The target was a CBS domain-containing protein from Nocardioides, possibly just one domain of it: MNGCQTSSSRTARPVEDQAPAGPDPRVCDVMLRHPKVLDAQTTVDEARAALTNDHVHMVLLTEGSTLVGTLVRTDLPPPIQGSGQGSGPALMWSILRNRTVPSTMSAEAVQELLIERGLRRLAVVDRDGTLLGLMCLKRTRTGFCSDEDVASRAQSRAMSRQAAD

The starting binder was an antibody Fv: VH: EVQLQQSGPDLVKPGASVKISCKTSGYTSTYYFIHWVKQSHGKSLEWIGGIFFGVAVKSYNQKFKDKATMTVDKSSSTGYMELRSLTSEDSAVYYCTRQQIGGAYNPDPYYWGQGTLVTVSS VL: DIQMTQTTSSLSASLGDRVTITCSASQGIRDFLNWYQQKPDGTVKLLIYYADELASGVPSRFSGSGSGTDYSLTISNLEPEDIATYYCQQTLYEPWTFGGGTKLEIK

Predicted structure:
Amino acid sequence: MNGCQTSSSRTARPVEDQAPAGPDPRVCDVMLRHPKVLDAQTTVDEARAALTNDHVHMVLLTEGSTLVGTLVRTDLPPPIQGSGQGSGPALMWSILRNRTVPSTMSAEAVQELLIERGLRRLAVVDRDGTLLGLMCLKRTRTGFCSDEDVASRAQSRAMSRQAAD
Amino acid sequence: EVQLQQSGPDLVKPGASVKISCKTSGYTSTYYFIHWVKQSHGKSLEWIGGIFFGVAVKSYNQKFKDKATMTVDKSSSTGYMELRSLTSEDSAVYYCTRQQIGGAYNPDPYYWGQGTLVTVSS
Amino acid sequence: DIQMTQTTSSLSASLGDRVTITCSASQGIRDFLNWYQQKPDGTVKLLIYYADELASGVPSRFSGSGSGTDYSLTISNLEPEDIATYYCQQTLYEPWTFGGGTKLEIK
């Protein structure tokens, strides 16, 4: 199939750490494997609140393991008083076009796509639409965030929120 | 290819109800909205509301909140819209549309059924 | 509600002409705008979404443009099959709303 697949049959536990990628790393070598997701019932207000977090550049909407939508801040309508729109389903504004890449694609090619499209995130899916991970371009645009980088930022934000309370 | 097949035309009396069906086929994905749209004779199109096929979420145009009820049957891939307390102002062609939300490989975001004529006549 | 205005309700043009149909929104809709073709038999097809994205199978003579509140659909080489009514729709604000339509006739 591709070089990113691990043994999936009745084999022993999967390898938790990936070896460093070769000279031409692919998406599967550098993607975040545990991106934060929200379910398909997420409301407009909930998605807007999630995107207020400075570290959340894309909301991933899922049903089970399937990616059903993505949202960036500019996808959502501005609040309108009295509309009832905020309690409506965020899925109605979600976009998948130009927001996904396959795991076998060159990481360098995805970096170029992100820069060209003015995006910081692209979702990684297989042919069936199963969410495999997230390509996370660093603010410097010089490489990709690791799962450890993302976990560190989430911990720092949680600690800041507790301090403010 | 995504296809939407609506139930046939209905001639109904004032005060009655009608239930229009919209059967979808094509992709195996169940991650889409079915929207309903009204077109009165010689007039523009009005959005009635939308219902998500994956989980039970829906949104109505407030104008139609007391007139229309949308439901889905996942086992038959069919959406329904019931119009109640019919008057002559409800005579129109009603379309279902499918808004593709899920799946990485959907080519277009909107597909339309052929329309269902409802005539309210004494 | 967002009002969508197509000021031209009916338009006559000759085969081969370049035709432009306009649509304006009562406030900015950030390119959340679709164009639909409704044939005389009532069938409706998506032509353009997100203001300028061409739907699958739609001939390249169709194009969309505009931003903010002002949008246009252009047919660059009018053909007989283009006899239809054309509707714009905004999908940024609920309720989703349509323009009044522009009926295109050949002659």

Binder residues carry VH or VL and are numbered sequentially along each chain; unprefixed residues belong to the target. All structures were modelled, and whether a mutation strengthened, weakened or preserved binding was computed rather than measured.

The site centred on the target's hydrophobic L91, M92 and W93. VH F33 lay against P89, L91 and M92, while CDR-L3 hydrogen-bonded to W93 and covered P77, P78 and I80. At the edges, VH Y31 met E63, T66 and V68, and VL Y49 met R97.

The VL Y49F variant was compared with the starting design, and its predicted binding was equivalent. Either ring rested against R97, suggesting that the hydroxyl added little. The starting sequence remained the working design.

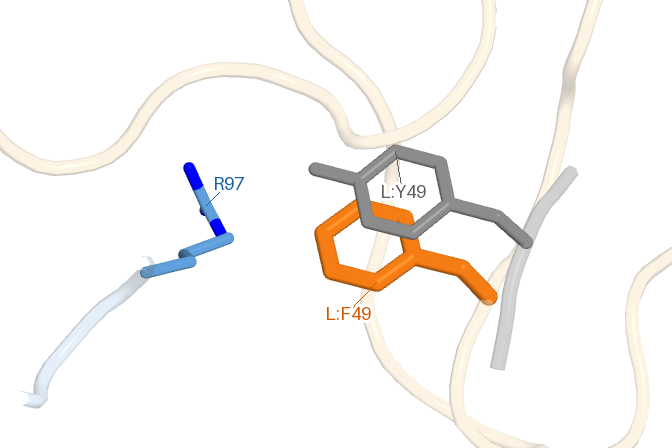
VL Y49F beside R97, with the old side chain gray, the new one orange and target residues blue. These views use one predicted model apiece and draw its polar contacts as dashes; only those that persist from model to model count as bonds in the text.

For VH F33G + VL R30Y + VL L92Y, the computed verdict was a far poorer binder. The original residues had covered L91 and M92, hydrogen-bonded to the T74 and L76 backbone, and packed against P77, respectively. The variant could not be placed reliably, and no single mutation could be blamed.

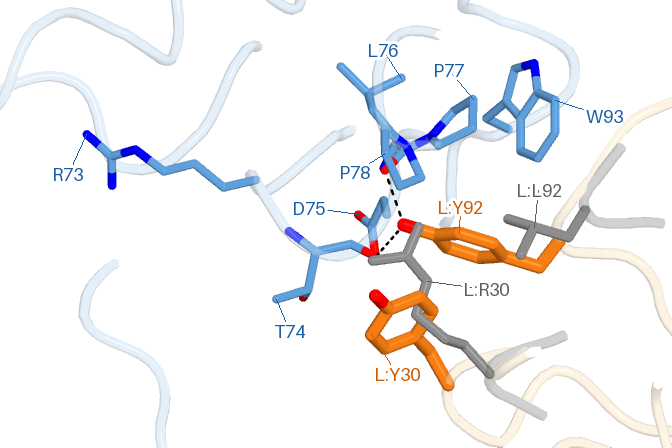
VL L92Y and VL R30Y near target residues 73–78 and W93.

With VH F33Y alone, predicted binding dropped. Tyrosine still reached P89 and M92 but lost L91, and the pose shifted, taking VH H35 and VH W47 off M92. The hydroxyl may have fitted poorly in this nonpolar patch.

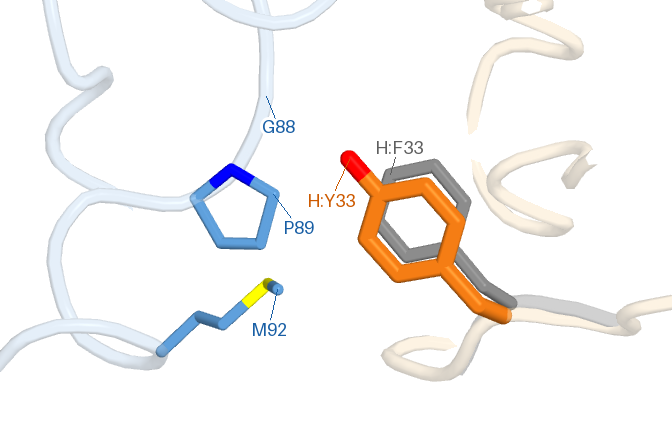
VH F33Y near G88, P89 and M92, with the old binder laid onto the new pose.

When VH G54R + VH G102E + VL W96Y was introduced, the prediction was a large improvement. Where the glycines had only grazed the target, VH R54 formed a salt bridge with E63 and VH E102 with R97. VL Y96 traded tryptophan's packing against M92 for a hydrogen bond to its backbone. The pose also moved, letting VH Y31 hydrogen-bond to E63 and T66. Any of these changes might have helped, and all three mutations entered the working design.

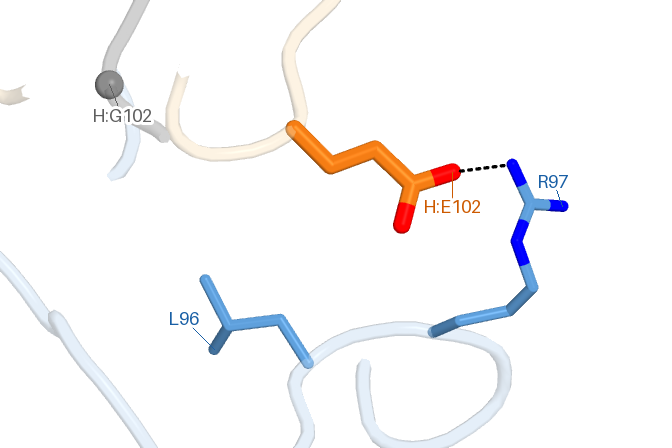
VH G102E beside L96 and R97, with the old binder laid onto the new pose.

The VH F33W variant was set against this new working design, and its predicted binding was worse. Tryptophan kept L91 and M92 and added P89, but the binder shifted and VH Y31 exchanged its E63 and T66 hydrogen bonds for one to L67. Since tyrosine had also fared worse, the space probably suited nothing larger than phenylalanine.

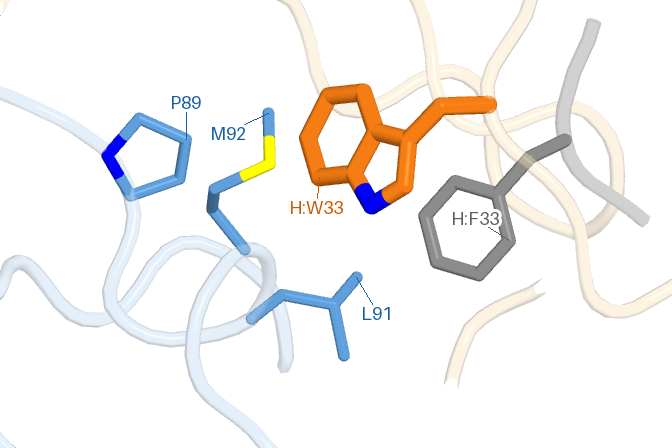
VH F33W against P89, L91 and M92.

For VL Y49L + VL Y50D + VL Y93R, the computed verdict was severe impairment. VL L49 lost an already marginal contact with R97. VL D50 gained a salt bridge to R97 but lacked tyrosine's hydrogen bond to N98, and VH E102 lost its own bridge, so the acids may have competed. VL R93 stayed against W93 without the former hydrogen bond to the T74 backbone.

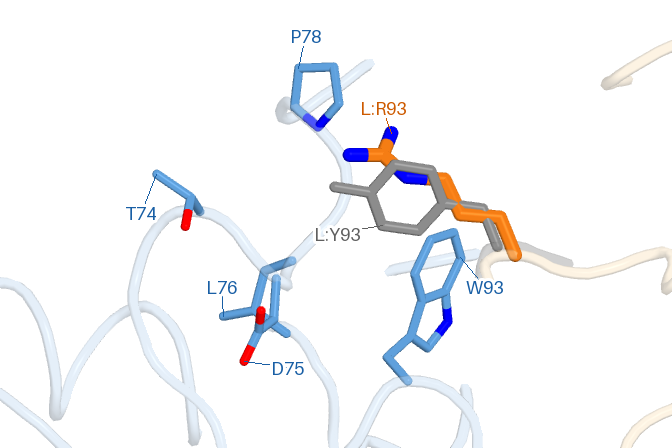
VL Y93R near T74, D75, L76, P78 and W93.

Given VH R54G + VH K58T + VL Y96F, predicted binding fell steeply, and no dependable pose emerged. The mutations removed the charge that paired with E63, a lysine that only brushed P89, and the hydroxyl available to the M92 backbone. Either polar loss could have mattered.

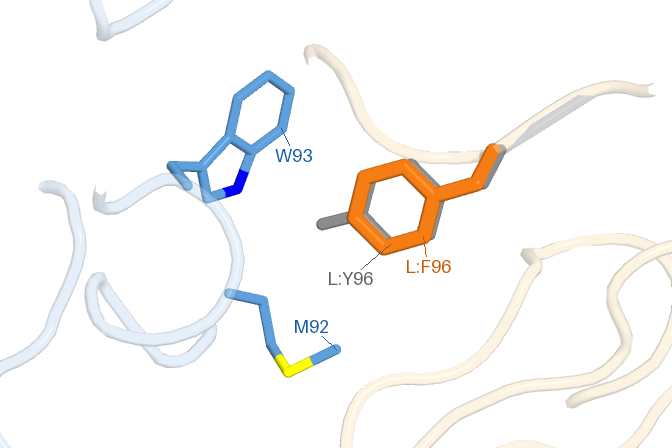
VL Y96F near M92 and W93, with the variant laid onto the earlier design's pose.

When VL R30K + VL F32S + VL Y93D was introduced, the prediction was again far weaker binding, with the pose uncertain. VL R30 had paired with D75, albeit close to the like-charged R99; VL F32 had covered I95 and R97; and VL Y93 had engaged T74 and W93. Replacing two aromatic rings with small polar groups plausibly cost packing.

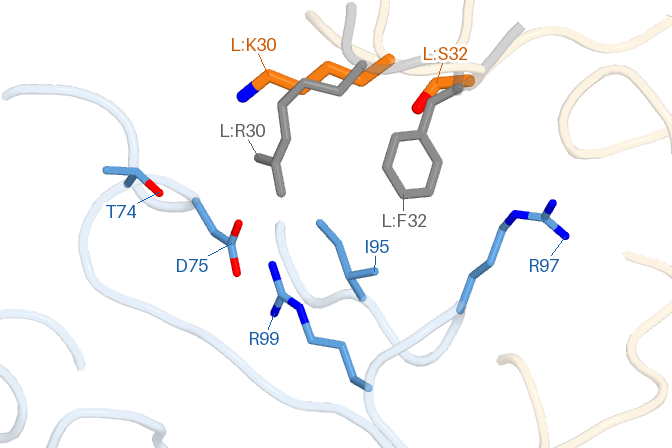
VL R30K and VL F32S near T74, D75, I95, R97 and R99.

The VL R30W + VL L92I + VL Y96E variant was predicted to bind far worse than the working design. It adopted a different pose: VL W30 left D75 for E112 and E116, VL I92 hydrogen-bonded through its backbone to N98, and VL E96 abandoned M92 for a salt bridge with R97. These new contacts apparently did not compensate for the old arrangement.

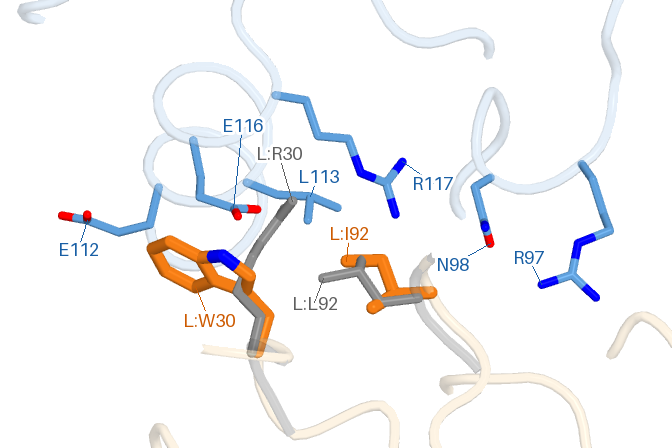
VL R30W and VL L92I near R97, N98, E112 and E116, with the old binder laid onto the new pose.

For VH E102Y, the computed verdict was an equivalent binder, and glutamate stayed. Tyrosine gave up the packing and salt bridge with R97 and only skimmed R127 and G129. That bridge therefore seemed dispensable, and unlikely to explain the earlier gain by itself.

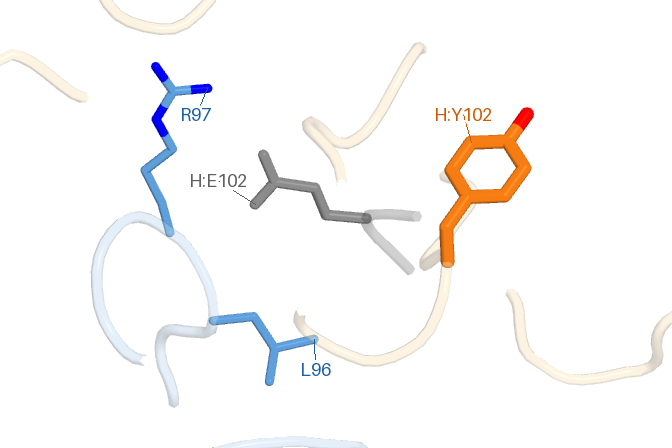
VH E102Y near L96 and R97.

With VL Y50Q, predicted binding declined. Tyrosine had packed against R97 and hydrogen-bonded to N98, whereas glutamine made no lasting contact, and the pose shifted. As with aspartate earlier, losing the ring may have removed useful support at this edge.

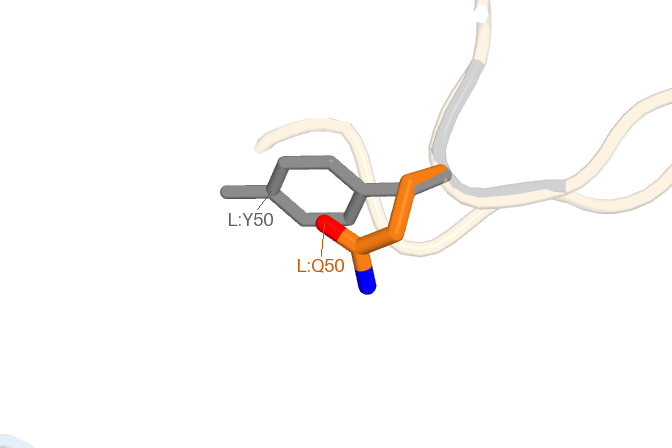
VL Y50Q, with the old binder laid onto the new pose and no target residue close enough to draw.

When VL Y96R was introduced, the prediction was an improvement, and it joined the working design. Arginine kept the hydrogen bond to the M92 backbone, so its own contacts did not explain the gain. The pose shifted, and VH I101 gained backbone pairing with L96, a possible source of the benefit. VH Y31 also moved from E63 and T66 to L67 and L96, but similar moves had accompanied poorer variants.

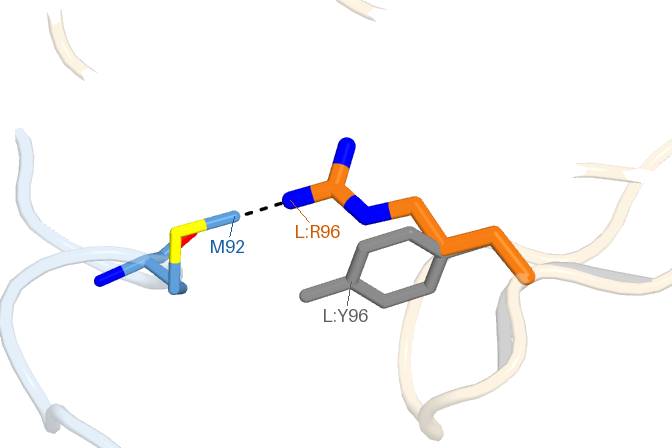
VL Y96R beside M92, with the old binder laid onto the new pose.

The VH I101F variant was compared with this updated design, and its predicted binding was far worse. Phenylalanine packed against S94 and L96, but the backbone hydrogen bonds to L96 and R97 disappeared, and VH Y105 came off R97. The bulkier ring probably held the two backbones apart.

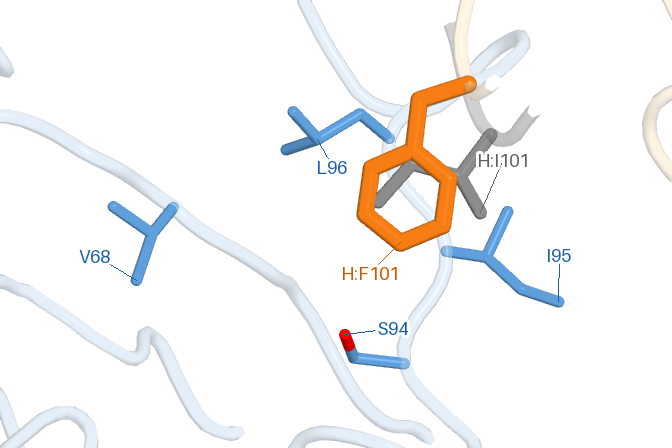
VH I101F among V68, S94, I95 and L96.

For VH V57Y, the computed verdict was a much weaker binder. Valine had touched P89 and L91; tyrosine kept P89 but reached G88 instead of L91. The pose shifted and VH Y31 lost L67 and L96. VH R54 regained its salt bridge with E63, but this did not offset what was probably a poor fit.

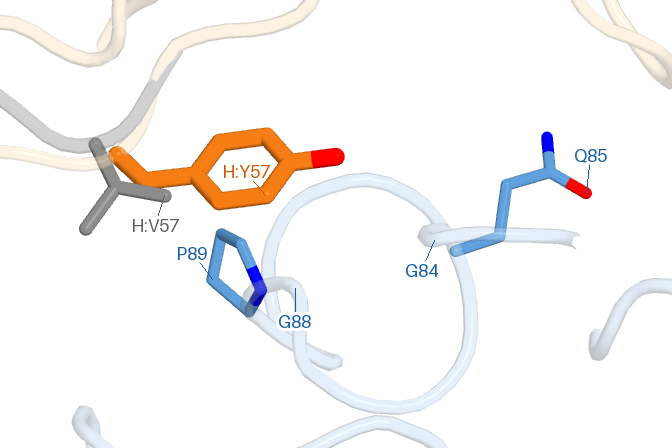
VH V57Y near G84, Q85, G88 and P89, with the old binder laid onto the new pose.

The best design overall carried VH G54R + VH G102E + VL W96R, had a confidently modelled interface, and was predicted to bind far better than the start: VH: EVQLQQSGPDLVKPGASVKISCKTSGYTSTYYFIHWVKQSHGKSLEWIGGIFFRVAVKSYNQKFKDKATMTVDKSSSTGYMELRSLTSEDSAVYYCTRQQIEGAYNPDPYYWGQGTLVTVSS VL: DIQMTQTTSSLSASLGDRVTITCSASQGIRDFLNWYQQKPDGTVKLLIYYADELASGVPSRFSGSGSGTDYSLTISNLEPEDIATYYCQQTLYEPRTFGGGTKLEIK

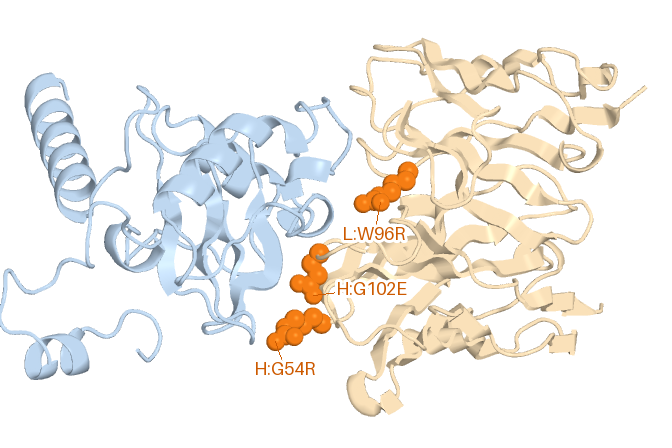
The final complex, with the target pale blue, the binder pale orange and side chains that differ from the start as orange spheres.

For this target, the predictions favored a closely fitted hydrophobic core over P89, L91 and M92, with phenylalanine at VH 33 and compact valine at VH 57, alongside VH F52. They also favored hydrogen bonds to the target's backbone: isoleucine at VH 101 allowed pairing with L96 and R97, and VL 96 did best with a long donor side chain, arginine, reaching M92. Tyrosine was preferred at VL 50, while VL R30, VL L92 and VL Y93 held the L76–I80 loop and were best retained, although they were only changed in combinations. VL 49 and VH 102 each tolerated a substitution. The predictions argued against larger rings at VH 33, VH 57 and VH 101, and against trusting salt bridges alone: neither bridge introduced with VH R54 and VH E102 persisted in the final model.